Target, the Holliday junction resolvase RuvC from an Acidimicrobiaceae bacterium: MVCAGIDYSTLSPCICVFKKDGTITPSNCTFSFFALDKWRPRWSALQNVNAYKFPKELKDIDRYDYLAEWTVEQLRWYTGRVEKAILEDYSFGSTGRVFHIAENAGILKHVLKANKFQYETIAPTSIKKFATGKGNSNKEAMLEAWKNEPGTFDLVQETGNPAGDIVDSYFLCKYGVTQ

Starting design, a 74-residue minibinder: MITAADRDMIQEFFAFHWLYRVANPGPGAREKLREATRAWAREKVGIDDLKDTSPEGFKRQYLAQQAVERRREQ

Structure prediction before any mutation:
Amino acid sequence: MVCAGIDYSTLSPCICVFKKDGTITPSNCTFSFFALDKWRPRWSALQNVNAYKFPKELKDIDRYDYLAEWTVEQLRWYTGRVEKAILEDYSFGSTGRVFHIAENAGILKHVLKANKFQYETIAPTSIKKFATGKGNSNKEAMLEAWKNEPGTFDLVQETGNPAGDIVDSYFLCKYGVTQ
Amino acid sequence: MITAADRDMIQEFFAFHWLYRVANPGPGAREKLREATRAWAREKVGIDDLKDTSPEGFKRQYLAQQAVERRREQ
């Protein structure tokens, strides 16, 4: 079964793909994400990581379009046979940048559909409960769950982006494989 | 076999293609993009006749070229 976990944002999307038979582990997934120039060579030294340059020049709709098409490219990279993608559903406050978040996610969903990728959404609290046993887990608890996974690997950076996005995308992918 | 260098080159084309598209809108934009991507492929990787100028088209043709070159080196 080929499954993907997509931790999607306007700034730090991360895509986890699992395409092997057997038990999913962090080391037998492939991760695609954007990293700062100074960290990218270290990330790219990992065999299962594809770290890319962030498209700083792009804004608004052009950025959303680029990120969605980039996402599809990462899904096709692994033989174009991704059978299910798991997205984290929105976690809105009632204020702030909700319109940009919704526009960005809407464009991704449209592009996935246009390219015939199946996707499901899961609430943030549900994925946290799946990963750690508690729906209100913080970043530290999610990282601890990652470190306790069989076949885990050391992150080049353990705090901030892309570390949290890698961890989140993995548990989304594992949810899709096991549930 | 797809190498890390292959992935980097394919992503470089992807980035060029989309950034050029954004920077060059308007009448004739489609033809301009096609010409620019053909020139890029010729200059960067020696593909003289890139047939499908989309990112997926470049990926296919580039990987086919790399497979041929690797066989010659055996």

The site combines aromatic target residues (Y52, Y66, W70, W77) with acidic ones (D62, D65, E69, E73). The binder lays its first helix across this surface, with further contacts from its N-terminal loop and third helix. All structures here are models, and every effect on binding is predicted from them rather than measured. Each mutant is compared with the parent sequence, the best design up to that point.

## V22M

Binder V22, in the first helix, rests against target L58 and D62. What does V22M do?

It is computed to be unfavorable, and the parent sequence stays. The mutant has no reliable pose, so one can only infer that long, flexible methionine fits this spot less well than compact valine.

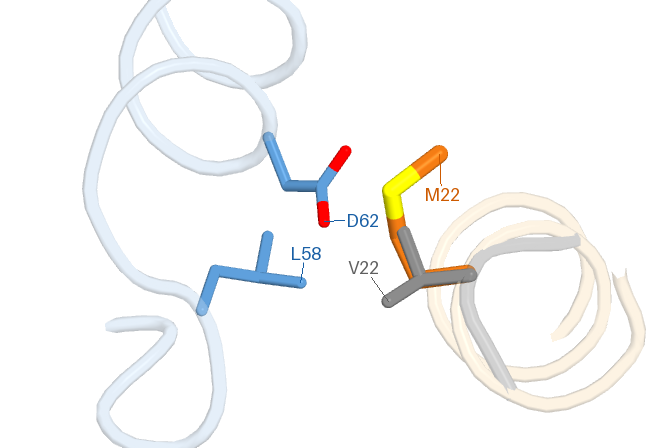
Binder V22M laid onto the parent's pose by target L58 and D62, with the old side chain gray, the new one orange and target residues blue. Dashes in these pictures mark polar contacts in a single prediction; the text goes by what most predictions agree on, which may be fewer bonds.

## Q11H

Binder Q11, also in the first helix, packs against target Y52 and hydrogen bonds to Y66. How does Q11H compare?

The edit is computed to be roughly neutral and is not adopted. Histidine makes both of the same contacts, so its polar ring apparently does the job of glutamine's amide.

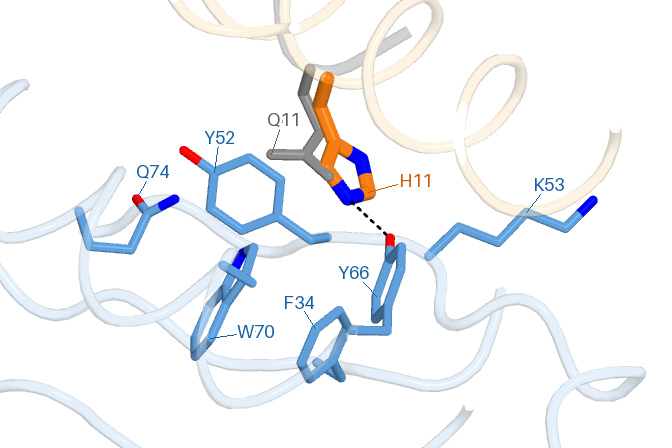
Binder Q11H among target Y52, K53, Y66 and W70.

## Q11H/E56Y

Binder E56, in the third helix, lies near the similarly charged target E73, while Q11 touches target Y52 and Y66. What happens with Q11H/E56Y?

The pair is computed to be favorable and becomes the parent sequence. H11 keeps glutamine's contacts, and Y56 packs against target R76 and forms a backbone hydrogen bond with E73. The pose shifts: binder W18 gains target L58, D62 and a hydrogen bond to D65, while binder L19 leaves target E57 and L58, and binder R7 leaves target W77. Since Q11H alone changed little, E56Y probably drives the gain by replacing charge repulsion with packing.

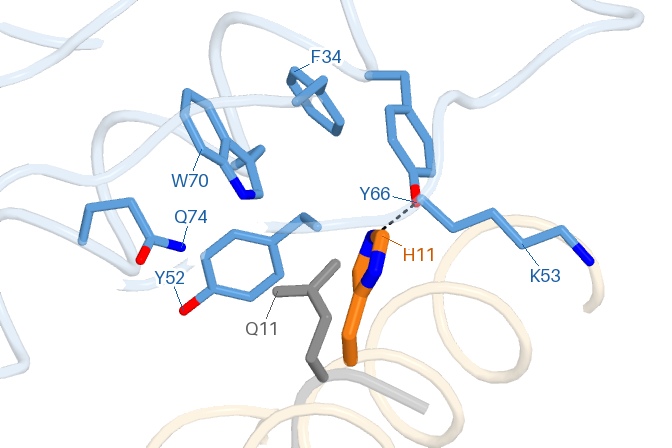
The Q11H edit of the double mutant, near target Y52, Y66 and W70.

## I2A/K59L

Binder I2, in the N-terminal loop, and K59, in the third helix, both touch target W77. What follows from I2A/K59L?

This mutant is computed to be strongly unfavorable, with no dependable pose, and is dropped. Shortening one side chain and uncharging the other may loosen the hold on W77, but their effects cannot be separated here.

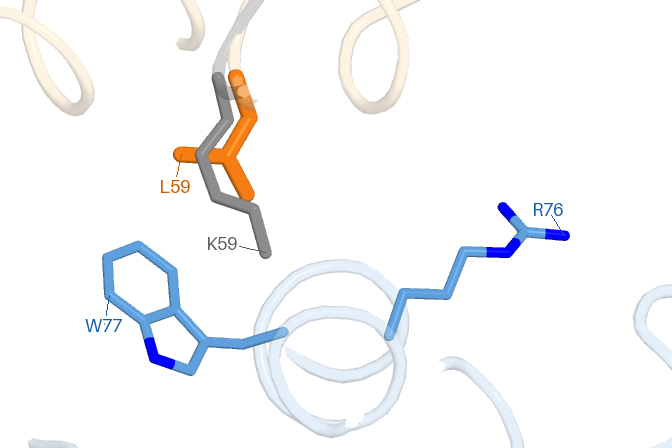
Binder K59L laid onto the parent's pose beside target R76 and W77.

## I2M/F14Q

Binder I2 touches target W77, and F14, midway along the first helix, sits among target Y66, E69, W70 and E73. How does I2M/F14Q fare?

It is computed to be very unfavorable and is discarded. Its placement is uncertain. Losing a phenyl ring with so many neighbors is a plausible cause, although I2M may contribute.

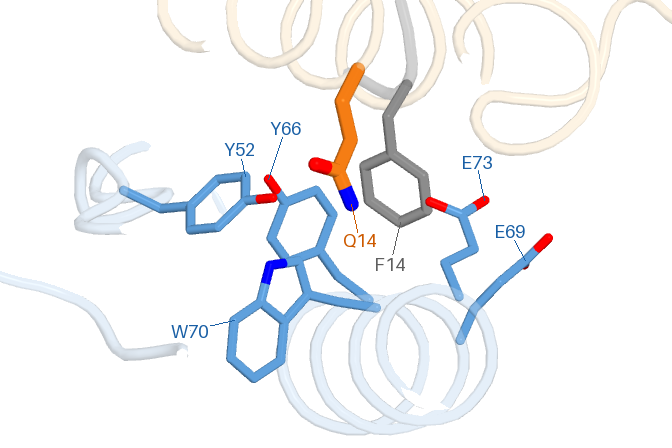
Binder F14Q among target Y66, E69, W70 and E73.

## K59N

Binder K59 lies against the ring of target W77. What is the effect of K59N alone?

The edit is computed to be highly unfavorable, leaving no trustworthy pose, so lysine stays. Its long chain and positive tip probably suit the tryptophan ring. Neither asparagine nor the leucine tried earlier offers that reach or charge.

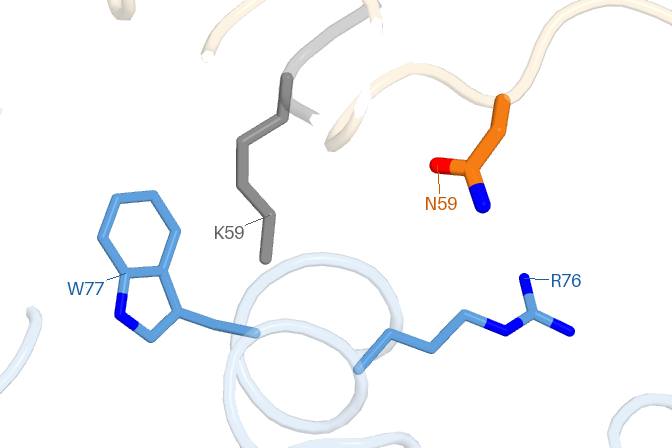
Binder K59N laid onto the parent's pose near target R76 and W77.

## I2Y/P55R

Binder I2 contacts target W77, and P55, in the third helix, packs against target E73. What does I2Y/P55R bring?

Together the edits are computed to be strongly unfavorable, and neither is kept. The binder cannot be placed reliably. Arginine might have paired with E73, but either larger side chain could crowd the interface, and removing proline may alter the start of the helix.

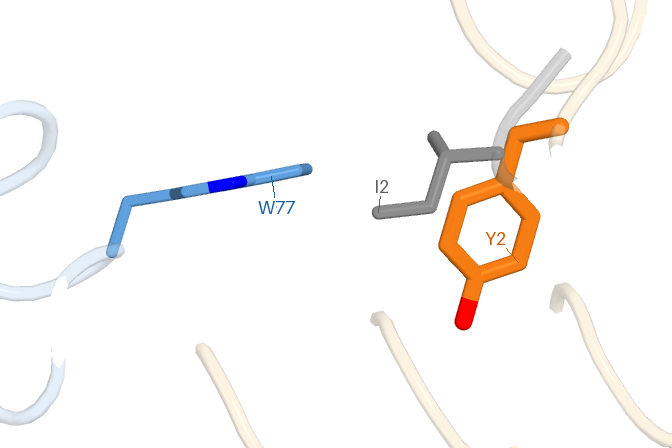
Binder I2Y laid onto the parent's pose next to target W77.

## A15V

Binder A15, in the first helix, only grazes target Y66. How does A15V perform?

It is computed to be unfavorable, so alanine remains. Valine does pack against Y66, and the contacts leave the loss unexplained. A beta-branched side chain may be awkward in this helix.

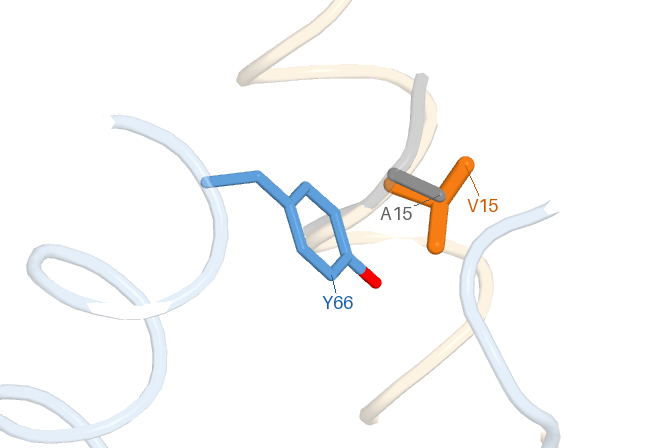
Binder A15V beside target Y66.

## H11M

Binder H11 packs against target Y52 and hydrogen bonds to Y66. What does H11M change?

The swap is computed to be unfavorable and is set aside. Methionine touches target Y52 and E73 but loses the hydrogen bond. The pose shifts, with binder R7 and L19 regaining their earlier contacts and W18 losing its newer ones. Glutamine and histidine both bond to Y66, which suggests this position needs a polar group.

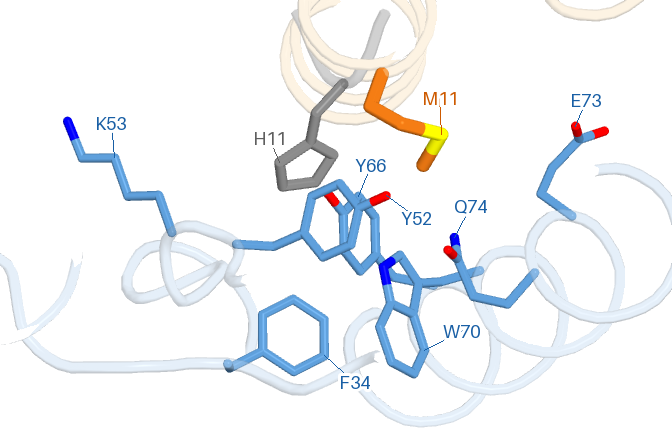
Binder H11M among target Y52, Y66, W70 and E73.

## A4L

Binder A4, early in the first helix, makes only faint contact with target S44. What comes of A4L?

This edit is computed to be strongly favorable and joins the parent sequence. Leucine packs against target R40, P41 and S44, and binder M1 now reaches target Q47. The larger side chain likely covers nonpolar surface on the proline ring and arginine stem that alanine left exposed.

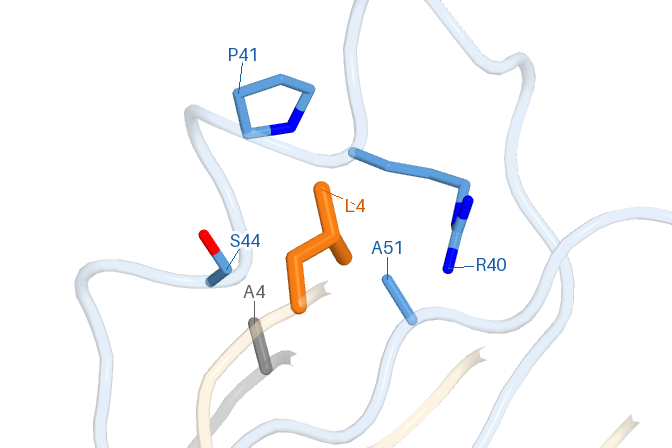
Binder A4L with target R40, P41 and S44.

## Y56E

In the current parent sequence, binder Y56 rests on target R76 and W77. What happens when Y56E restores the original residue?

The reversal is computed to be highly unfavorable, with no credible pose, and tyrosine stays. Glutamate presumably gives up the ring's packing and renews the repulsion with target E73, consistent with the earlier gain from E56Y.

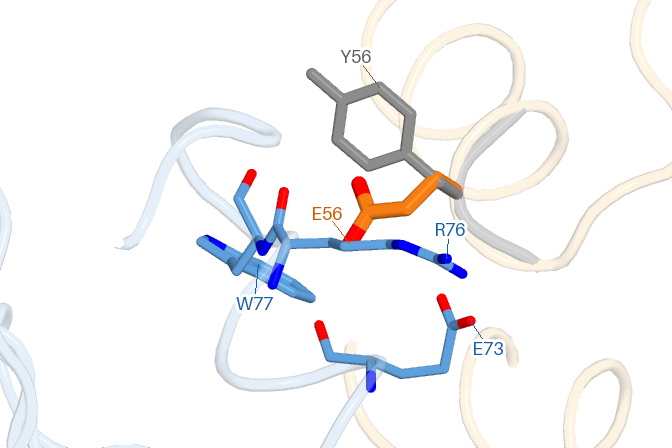
Binder Y56E laid onto the parent's pose near target E73, R76 and W77.

## Y56W

Binder Y56 again starts against target R76 and W77. How does the larger ring of Y56W compare?

Tryptophan is computed to be unfavorable and is not retained. It packs against target R76 and makes hydrogen bonds involving the backbone with E73 and R76, but no longer packs on W77. Tyrosine's size may fit better, despite those bonds.

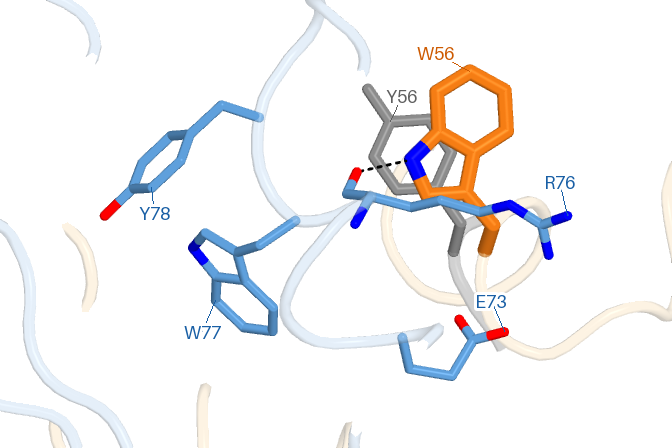
Binder Y56W with target E73, R76 and W77.

## R7T

Binder R7, in the first helix, packs against target N50 and hydrogen bonds to it and to the V49 backbone. What results from R7T?

The edit is computed to be favorable and enters the parent sequence. Threonine trades those contacts for packing on target Y52. Binder H11 gains a hydrogen bond to the target K53 backbone, and binder A15 now packs against target Y66. The shorter side chain may let the helix settle closer.

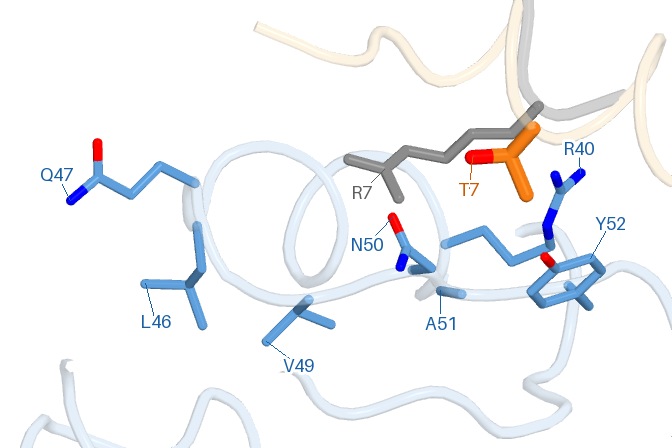
Binder R7T near target V49, N50 and Y52.

## D8K

Binder D8, in the first helix, forms a salt bridge with target R40. What does D8K do?

The charge reversal is computed to be strongly unfavorable and is rejected. No reliable pose emerges, but lysine would likely break the bridge and repel the arginine.

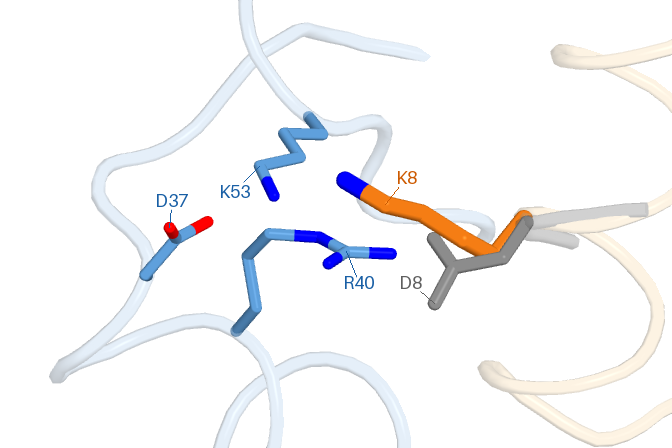
Binder D8K laid onto the parent's pose near target D37, R40 and K53.

## D8E/A15I

Binder D8 pairs with target R40, and A15 now packs against target Y66. How does D8E/A15I fare?

The combination is computed to be very unfavorable, with an uncertain pose, and the parent sequence stands. Isoleucine may repeat valine's difficulty at position 15. Glutamate keeps the charge but could be too long for the bridge, so neither edit can be singled out.

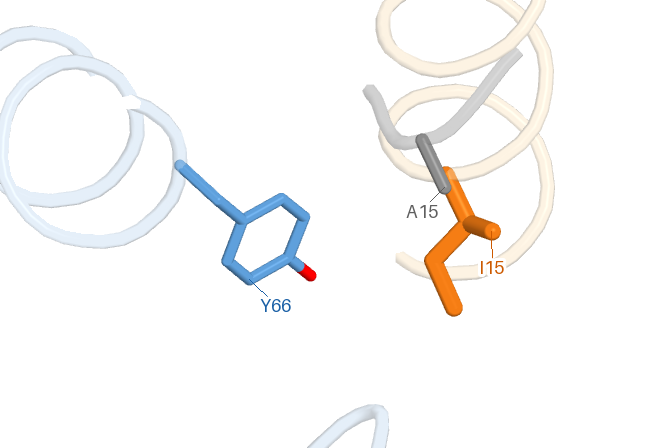
Binder A15I beside target Y66.

## What the target wants

The best design carries A4L/R7T/Q11H/E56Y. Its modelled interface is confident, and it is computed to be far more favorable than the start.

Final sequence: MITLADTDMIHEFFAFHWLYRVANPGPGAREKLREATRAWAREKVGIDDLKDTSPYGFKRQYLAQQAVERRREQ

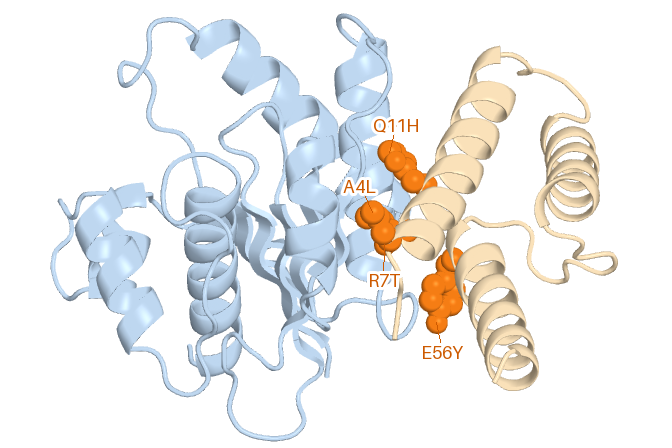
The final complex, target pale blue and binder pale orange, with side chains that differ from the start as orange spheres.

Along the binder's first helix, the predictions favor leucine at 4 against target R40, P41 and S44, a short threonine at 7 against target Y52, and aspartate at 8 opposite target R40. Position 11 prefers a hydrogen-bonding partner for target Y66, and position 15 does best as alanine. Binder F14 and W18 supply broad aromatic packing around target Y66 and E69, and binder R21 pairs with target D65, though none of these three was tested alone.

In the third helix, the predictions favor tyrosine at 56 against target R76 and lysine at 59 against target W77. Binder I2 and P55 also make contact, but were changed only alongside other edits.

The predictions argue against like charges facing target R40 or E73, methionine at binder positions 11 or 22, beta-branching at 15, tryptophan at 56, and a shorter, uncharged residue at 59.